Q: The target is a carrier domain-containing protein from Micromonosporaceae: MQATFAAVAERISVTSGVAVDRLRPETTLKELALDSFLLVEMAVDLQEEFDAIFTQEDLHRVSTVGDLVELLNTTQAADVRARSAANHG

The starting nanobody, numbered sequentially, is: QVQLVESGGGLVQAGGSLRLSCTASGRTPNIPNGAWFRQAPGKEREFLATVVSDDSLKYYMDSVKGRFTISRDKGKNTVYLQMDSLKPEDTAVYYCTASQKYSRGDRYWGQGTQVTVSS

Predicted structure:
């Protein structure tokens, strides 16, 4: 299932308390005042919601909400599995 | 109900090692993610590390990175925390927590296990 900015922004709004209409793709995660635990919990919840697979290093490179949406979409478990099967050639 | 049981705590000298275990039992034995926290007397609960089930995403706070290792055995419904190079400031009650995949409704906490590091 693809992640959209709207869906991710709704999740961030619930976790951070920031109104969804104040969130933009350029909004940084630091601006949201999320500590490391809240960020990780949100990331884990999003991975489960969108069936995404990414590493701590991947997450560490995320600066903005837009980056997070992109990470979720580029790490879809179905795509990762498909690439692994293709490499067995 | 799901119960989380921590074990492996105890008294150890500085520089020593301990391995904590957190095993889920009850109606939902599958642990899709797991995390460790600690709380020293008079301090706020501190997040330490987490692991996510499918890709073993592991996140460590800087205070423990390189010294602590989180891991998971899905077949045993167990999350581990290997603690090396222990320091007196690591003295705390260590808690594990987990939540069910897809529900996000319930988060389970263990009762905690005491770790005491003497100088």
């Amino acid at each position: 299932m693809q992640a959209t900015f709207a869906a991710v922004a709704e999740r961030i709004s619930v976790t951070s308390g920031v109104a969804v209409d104040r969130l933009r793709p350029e909004t940084t995660l630091k601006e949201l005042a999320l500590d490391s635990f809240l960020l990780v919990e949100m990331a884990v919840d999003l991975q489960e919601e969108f069936d995404a697979i990414f590493t701590q290093e991947d997450l560490h490179r995320v600066s903005t909400v837009g980056d997070l949406v992109e990470l979720l979409n580029t790490t879809q478990a179905a795509d990762v599995r498909a690439r692994s099967a293709a490499n067995h050639g | 109900q799901v119960q989380l049981v921590e074990s492996g705590g105890g008294l150890v000298q500085a520089g020593g090692s301990l391995r904590l275990s957190c095993t889920a039992s009850g109606r939902t034995p599958n642990i899709p993610n797991g995390a460790w926290f600690r709380q020293a007397p008079g301090k706020e609960r501190e997040f330490l590390a987490t692991v996510v089930s499918d890709d073993s995403l592991k996140y460590y706070m800087d205070s423990v990175k390189g010294r602590f290792t989180i891991s998971r055995d899905k077949g045993k419904n167990t999350v581990y925390l290997q603690m090396d190079s222990l320091k007196p400031e690591d003295t705390a009650v260590y808690y594990c927590t987990a939540s069910q995949k897809y529900s996000r409704g319930d988060r389970y906490w263990g009762q905690g296990t005491q770790v005491t590091v003497s100088s």

None of these binders has been made or assayed, so all structures and binding effects are predictions.

Round 1 is V52S in the binder's CDR2, where valine packs against target V44. What happens?

A: The predicted effect is large and positive, making this the working design. Serine only grazes target V44 and Q47, while binder Y59 gains contact with target L59 and H60. A smaller side chain may let the loop settle more closely.

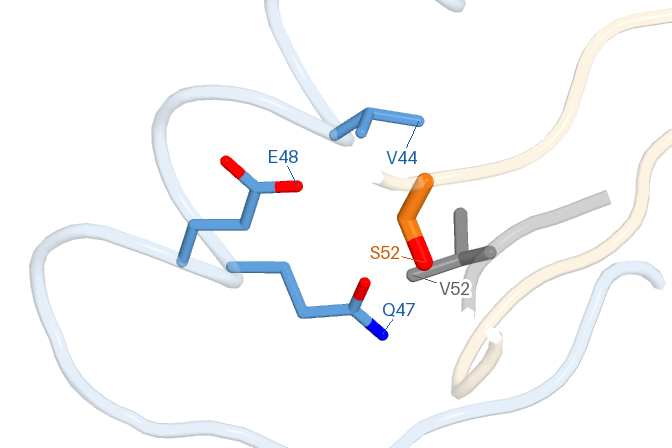
V52S beside target V44, Q47 and E48, with the old side chain gray, the new one orange and target residues blue. Each close-up shows one of several predicted models, with close polar atoms joined by dashes; some don't hold up in repeat predictions, and the text doesn't count them.

Q: Round 2 is T50V+L57K+Y102F. In CDR2, T50 brushes target V40 and L57 rests on target F54 and T55; CDR3's Y102 hydrogen-bonds to target D45 and E49.

A: The predicted effect is negative. Lysine shifts to target Q47, phenylalanine lacks the hydroxyl to bond with E49, and binder Y59 loses target H60. Any of these could contribute.

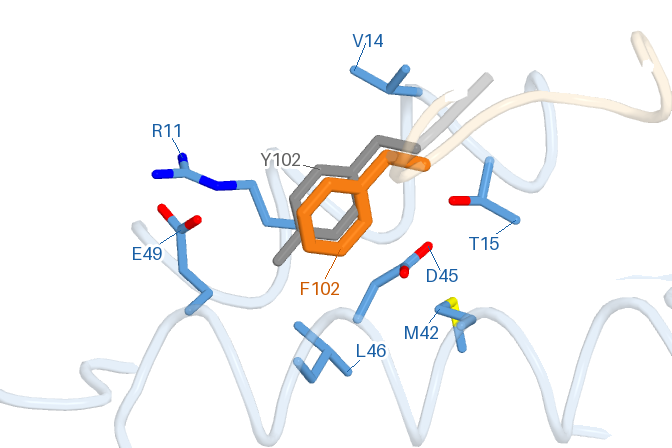
Y102F near target R11, D45, L46 and E49.

Q: Round 3 tries R107E in CDR3. The arginine packs on target F37 and forms a salt bridge with target E41.

A: Here the predicted effect is strongly negative. The bridge disappears and contact with F37 fades. Placing one carboxylate near another probably turns attraction into repulsion.

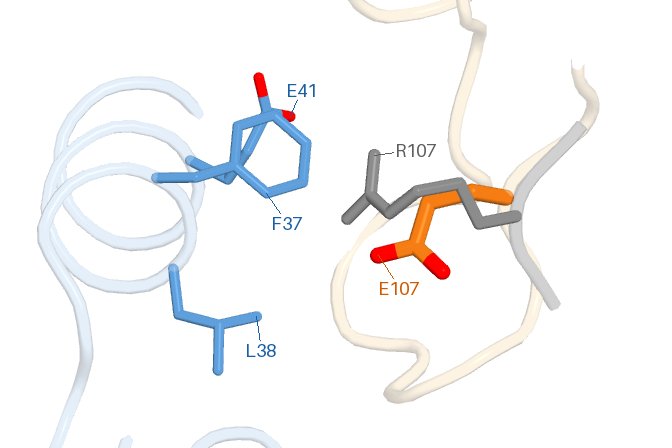
R107E with target F37, L38 and E41.

Q: What about round 4, N33Y+S52T+Y102F? CDR1's N33 lies against target V44, S52 skims it, and Y102 bonds to target D45 and E49.

A: The predicted effect is large and negative. Y33 bonds to target E41 and T52 packs on V44, but F102 loses the tyrosine's hydrogen bonds and binder Y59 again leaves target H60. Threonine's valine-like branching may undo the earlier gain.

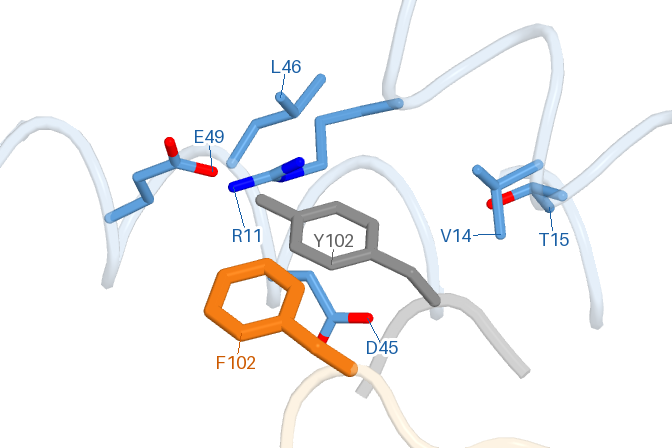
Y102F among target R11, D45 and E49.

Q: Round 5 is N33S+Y59T+K101F. N33 touches target V44 and CDR3's K101 touches target D45. CDR2's Y59 spans target V40, Q56, L59 and H60, hydrogen-bonding to the last.

A: The predicted effect is sharply negative, with no reliable binding pose. Threonine probably cannot cover the tyrosine's patch, although the other replacements may also matter.

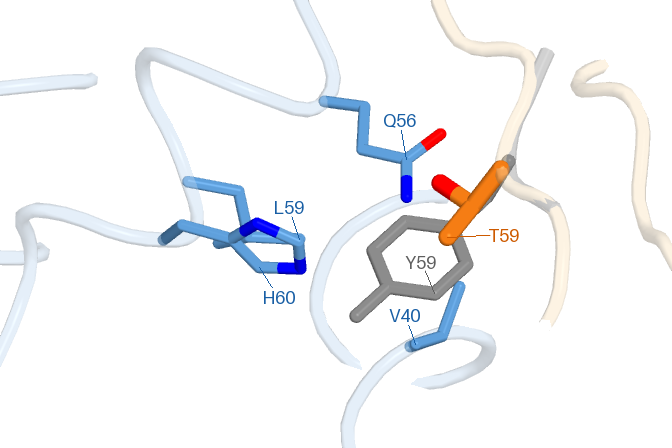
Y59T overlaid on the earlier pose, with target V40, Q56, L59 and H60.

Q: Round 6 alters CDR3 with K101N+Y102Q+R104L. K101 and Y102 contact target D45, Y102 also bonds to target E49, and R104 meets target T15 and S16.

A: The predicted effect is neutral, so the working design stands. Q102 still touches D45, while N101 and L104 find no lasting partner. The original side chains seem dispensable here.

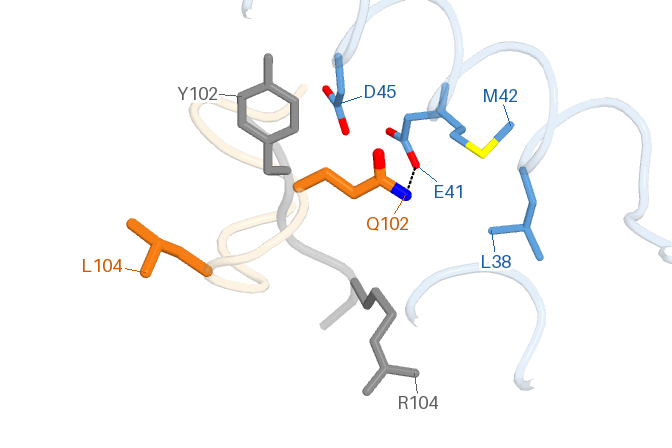
Y102Q and R104L near target E41 and D45, with the old binder overlaid on the new pose.

Q: Round 7 brings S52R+S56K+Y59T, all in CDR2. S52 grazes target V44, S56 bonds to target Q47, and Y59 covers the patch around target H60.

A: A large negative effect is predicted, and no dependable pose emerges. Arginine may crowd position 52, and the ring at 59 is gone again, but the causes cannot be separated.

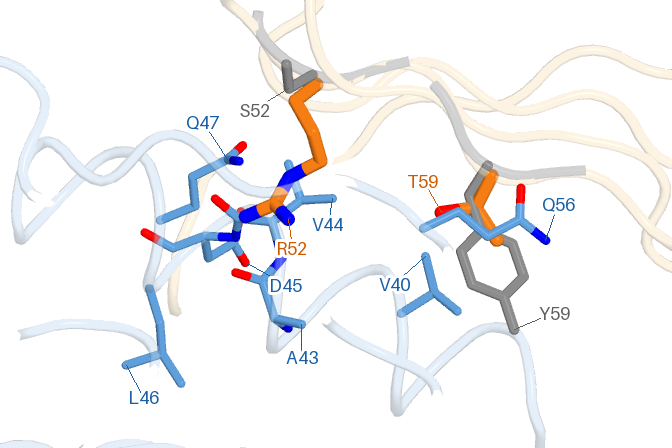
Y59T and S52R overlaid on the earlier pose, near target V40, V44, Q47 and Q56.

Q: Round 8 is P32Y+L57F. CDR1's P32 hardly reaches target E48, and L57 sits on target F54 and T55.

A: The predicted effect is positive, and both replacements enter the working design. Y32 hydrogen-bonds to E48, while F57 extends the leucine's contacts to target V44, Q47 and Q56. Both rings plausibly cover surface the smaller residues missed.

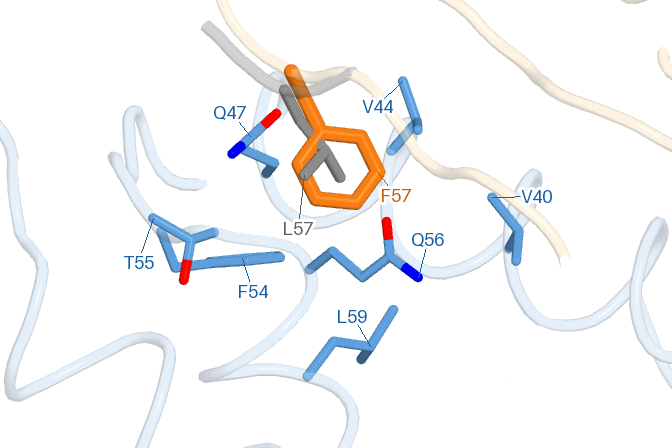
L57F against target V44, Q47, F54, T55 and Q56.

Q: And round 9, K101R? The lysine now has no consistent target contact.

A: The predicted effect is negligible, and lysine stays. Arginine keeps the charge but finds no steady partner either.

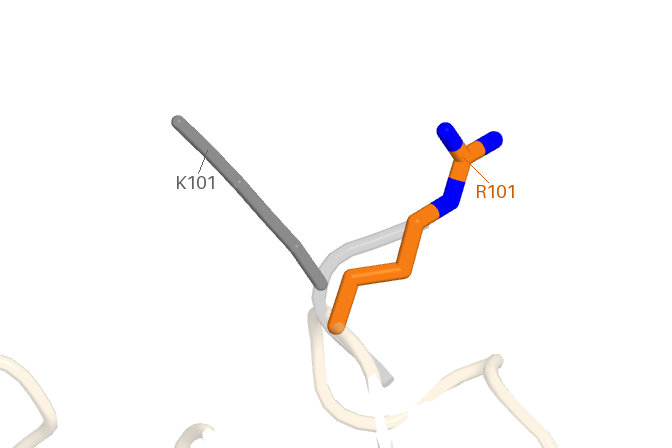
K101R, with no target residue close enough to draw.

Q: Round 10 combines Y32A+K58R+R104Y. Y32 bonds to target E48, CDR2's K58 brushes target Q56, and R104 now pairs with target D45, close to target R11.

A: The predicted effect comes out negative. Alanine loses contact, R58 changes little, and Y104 trades the salt bridge for a hydrogen bond and packing that includes target L38 and E41. Losing the ring at 32 may outweigh that packing.

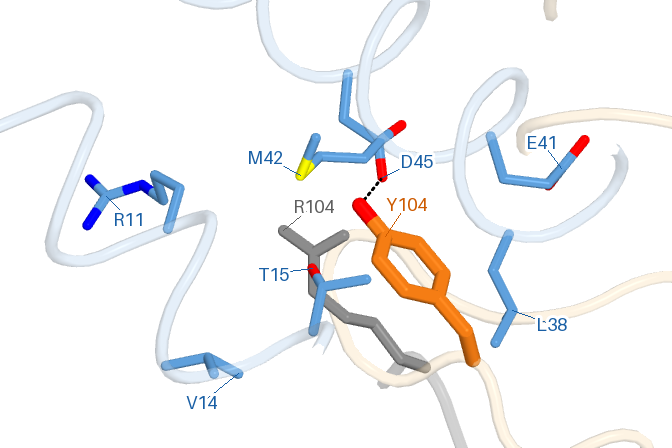
R104Y near target T15, L38, E41 and D45.

Q: Round 11 is D54S in CDR2, where the aspartate has no regular target partner.

A: This has a negative predicted effect. Serine gains hydrogen bonds to target E48, but binder R104 loses its bridge to target D45. These contacts do not clearly explain the decline.

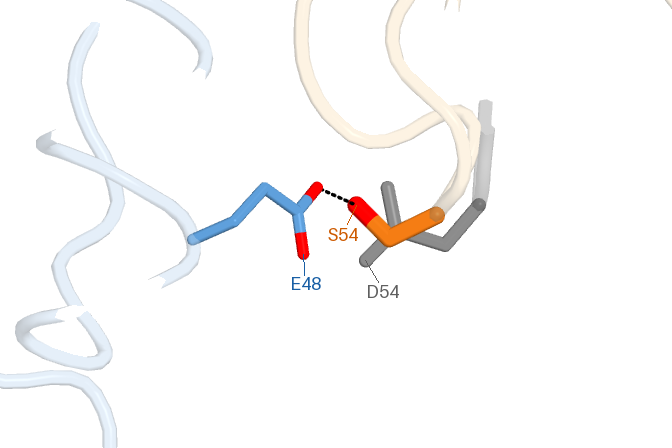
D54S beside target E48.

Q: Round 12 tries G34Y+S99T+K101R. CDR1's G34 and CDR3's K101 make no steady contact, and S99, also in CDR3, just reaches target E41.

A: A positive effect is predicted, and all three join the working design. T99 packs and hydrogen-bonds with E41. R101 forms salt bridges with target D45 and E49 despite nearby target R11, while binder R104 gives up D45. Y34 has no steady target contact. Since K101R alone was neutral, its companions may help position it against this acidic stretch.

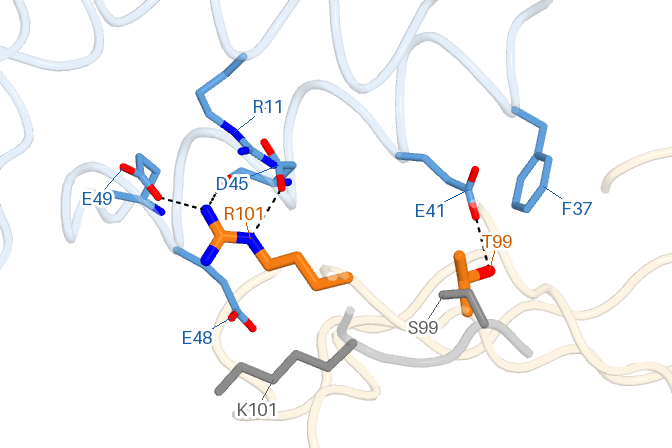
K101R and S99T with target R11, E41, D45 and E49.

Q: Round 13 is T50I+F57L+R107F. T50 packs on target V40, F57 reaches across target V44, Q47 and F54 to Q56, and R107 pairs with target E41.

A: The predicted effect is heavily negative. I50 moves to E41, L57 keeps only V44 and Q47, and F107 touches target F37 without the salt bridge. E41 now faces nonpolar side chains, which probably suit it poorly.

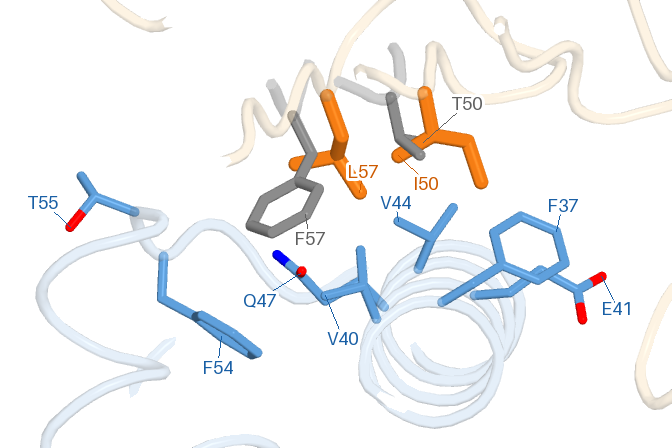
F57L and T50I near target V40, E41, V44 and F54.

Q: For round 14, S52F+Y59L+R107N? S52 skims target V44, Y59 bonds to target H60, and R107 bridges to target E41.

A: The predicted effect is negative by a wide margin, leaving no trustworthy pose. Added bulk at 52, a lost ring at 59 and a lost charge at 107 are all plausible causes.

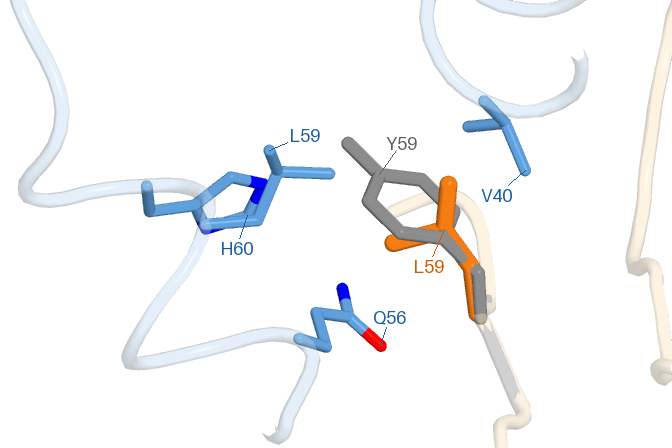
Y59L overlaid on the earlier pose, with target V40, Q56, L59 and H60.

Q: Round 15 is K58N+Y102D+R107H. K58 grazes target Q56, Y102 bonds to target E49, and R107 holds target F37 and E41.

A: The predicted effect is essentially neutral, and nothing is kept. N58 still grazes Q56 and D102 loses contact. Histidine packs on F37 and hydrogen-bonds to E41, suggesting that a suitable donor can stand in for the salt bridge.

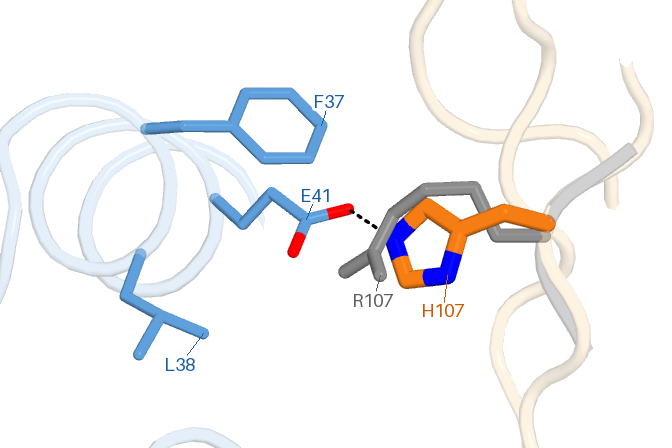
R107H with target F37, L38 and E41.

Q: Round 16 tries Y32F+F57L+Y102N. Y32 now packs along target E41, V44 and D45 and bonds to E41's backbone. F57 covers the area around target F54, and Y102 bonds to target E49.

A: Its predicted effect is negative. F32 loses steady contact, L57 retains only target T55, and N102 just brushes target R11 and D45. Position 102 has tolerated change, so the missing hydroxyl at 32 and ring at 57 are likelier causes.

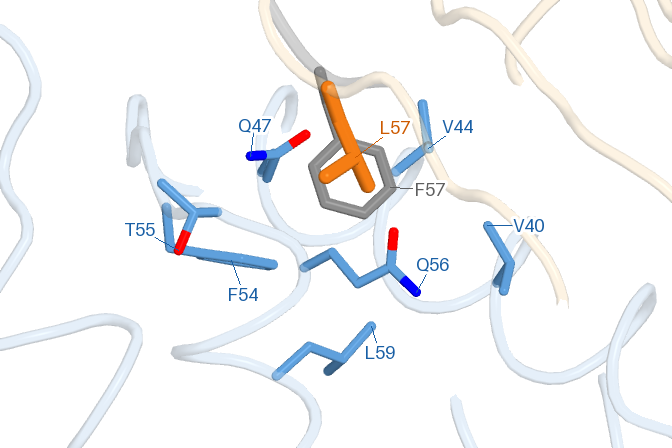
F57L near target V44, Q47, F54 and T55.

Q: Round 17 is Y32I+A35S+Y59R. Y32 lies along target E41 to D45, CDR1's A35 touches target F37, and Y59 spans target V40, Q56, L59 and H60.

A: The predicted effect is strongly negative, and the binder docks differently. I32 meets target S16, S35 bonds to E41, and R59 pairs with target D45 and E49. These new bridges apparently cannot make up for the original fit.

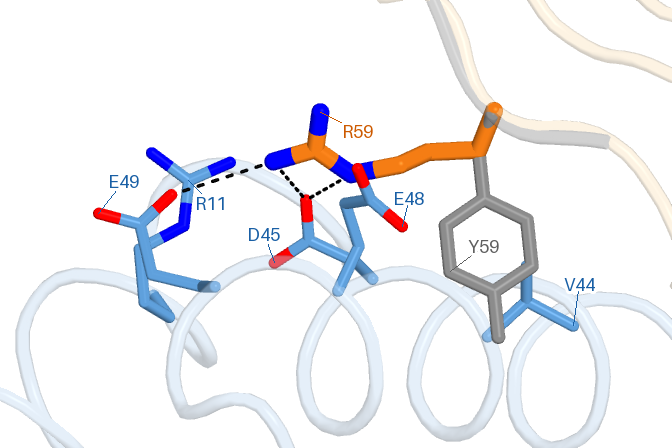
Y59R near target R11, D45, E48 and E49, with the old binder overlaid on the new pose.

Q: Round 18 is F57Y+Y59R+R101S. F57 and Y59 pack on either side of target Q56, and R101 bridges to target D45 and E49.

A: The prediction is a large negative effect, with no convincing pose. Losing Y59's packing together with R101's charge may leave too little to hold the binder in place.

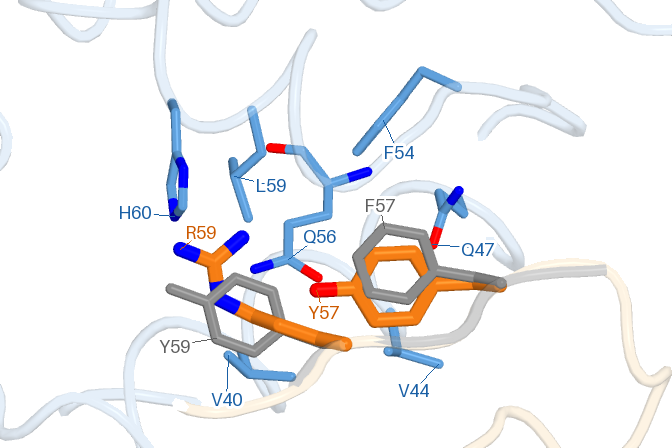
F57Y and Y59R overlaid on the earlier pose, near target V44, F54, Q56 and H60.

Q: Round 19 is K58T, where lysine lightly touches target Q56.

A: The predicted effect is neutral, so lysine remains. Threonine makes the same glancing contact, suggesting this side chain contributes little.

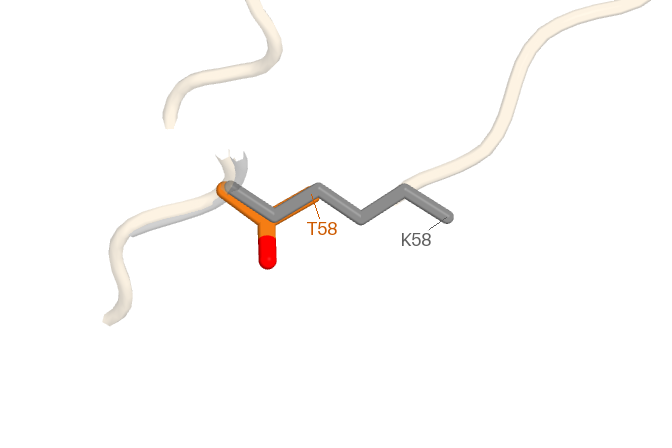
K58T, with no target residue near enough to show.

Q: Which design is best overall?

A: The working design from round 12, carrying P32Y+G34Y+V52S+L57F+S99T+K101R. Its predicted gain over the start is large, and its interface is modelled with confidence: QVQLVESGGGLVQAGGSLRLSCTASGRTPNIYNYAWFRQAPGKEREFLATVSSDDSFKYYMDSVKGRFTISRDKGKNTVYLQMDSLKPEDTAVYYCTATQRYSRGDRYWGQGTQVTVSS

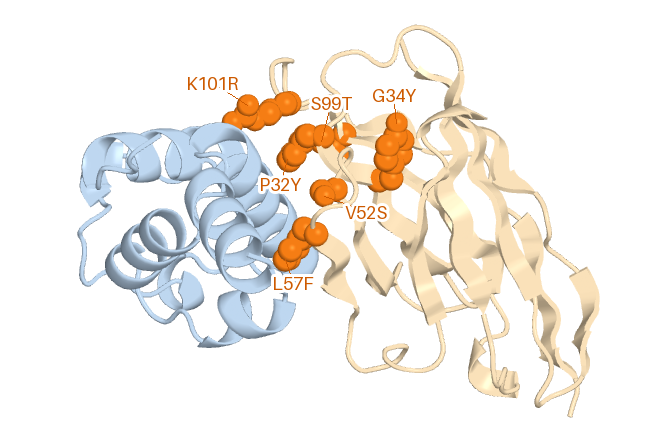
The final complex, with the target pale blue, the binder pale orange and side chains that differ from the start as orange spheres.

Q: What does this target want from a binder?

A: The predictions favor aromatic cover for its nonpolar surface: binder F57 over target V44 and F54, and binder Y59 over target V40, L59 and H60. Every variant lacking Y59 fares much worse, though each carries other replacements too. Small serine suits binder position 52. In the framework, binder F37 and F47 pack on target F37, and binder K65 pairs with target E57.

Along the acidic helix, the predictions favor donors and positive charge: binder Y32, T99 and R107 at target E41, and binder R101 at target D45 and E49. Histidine appears tolerated at 107, and binder positions 58 and 102 look permissive. They disfavor an acid at 107, serine at 54, bulk at 52 and loss of the rings at 32, 57 or 59, with only the first two shown by single replacements.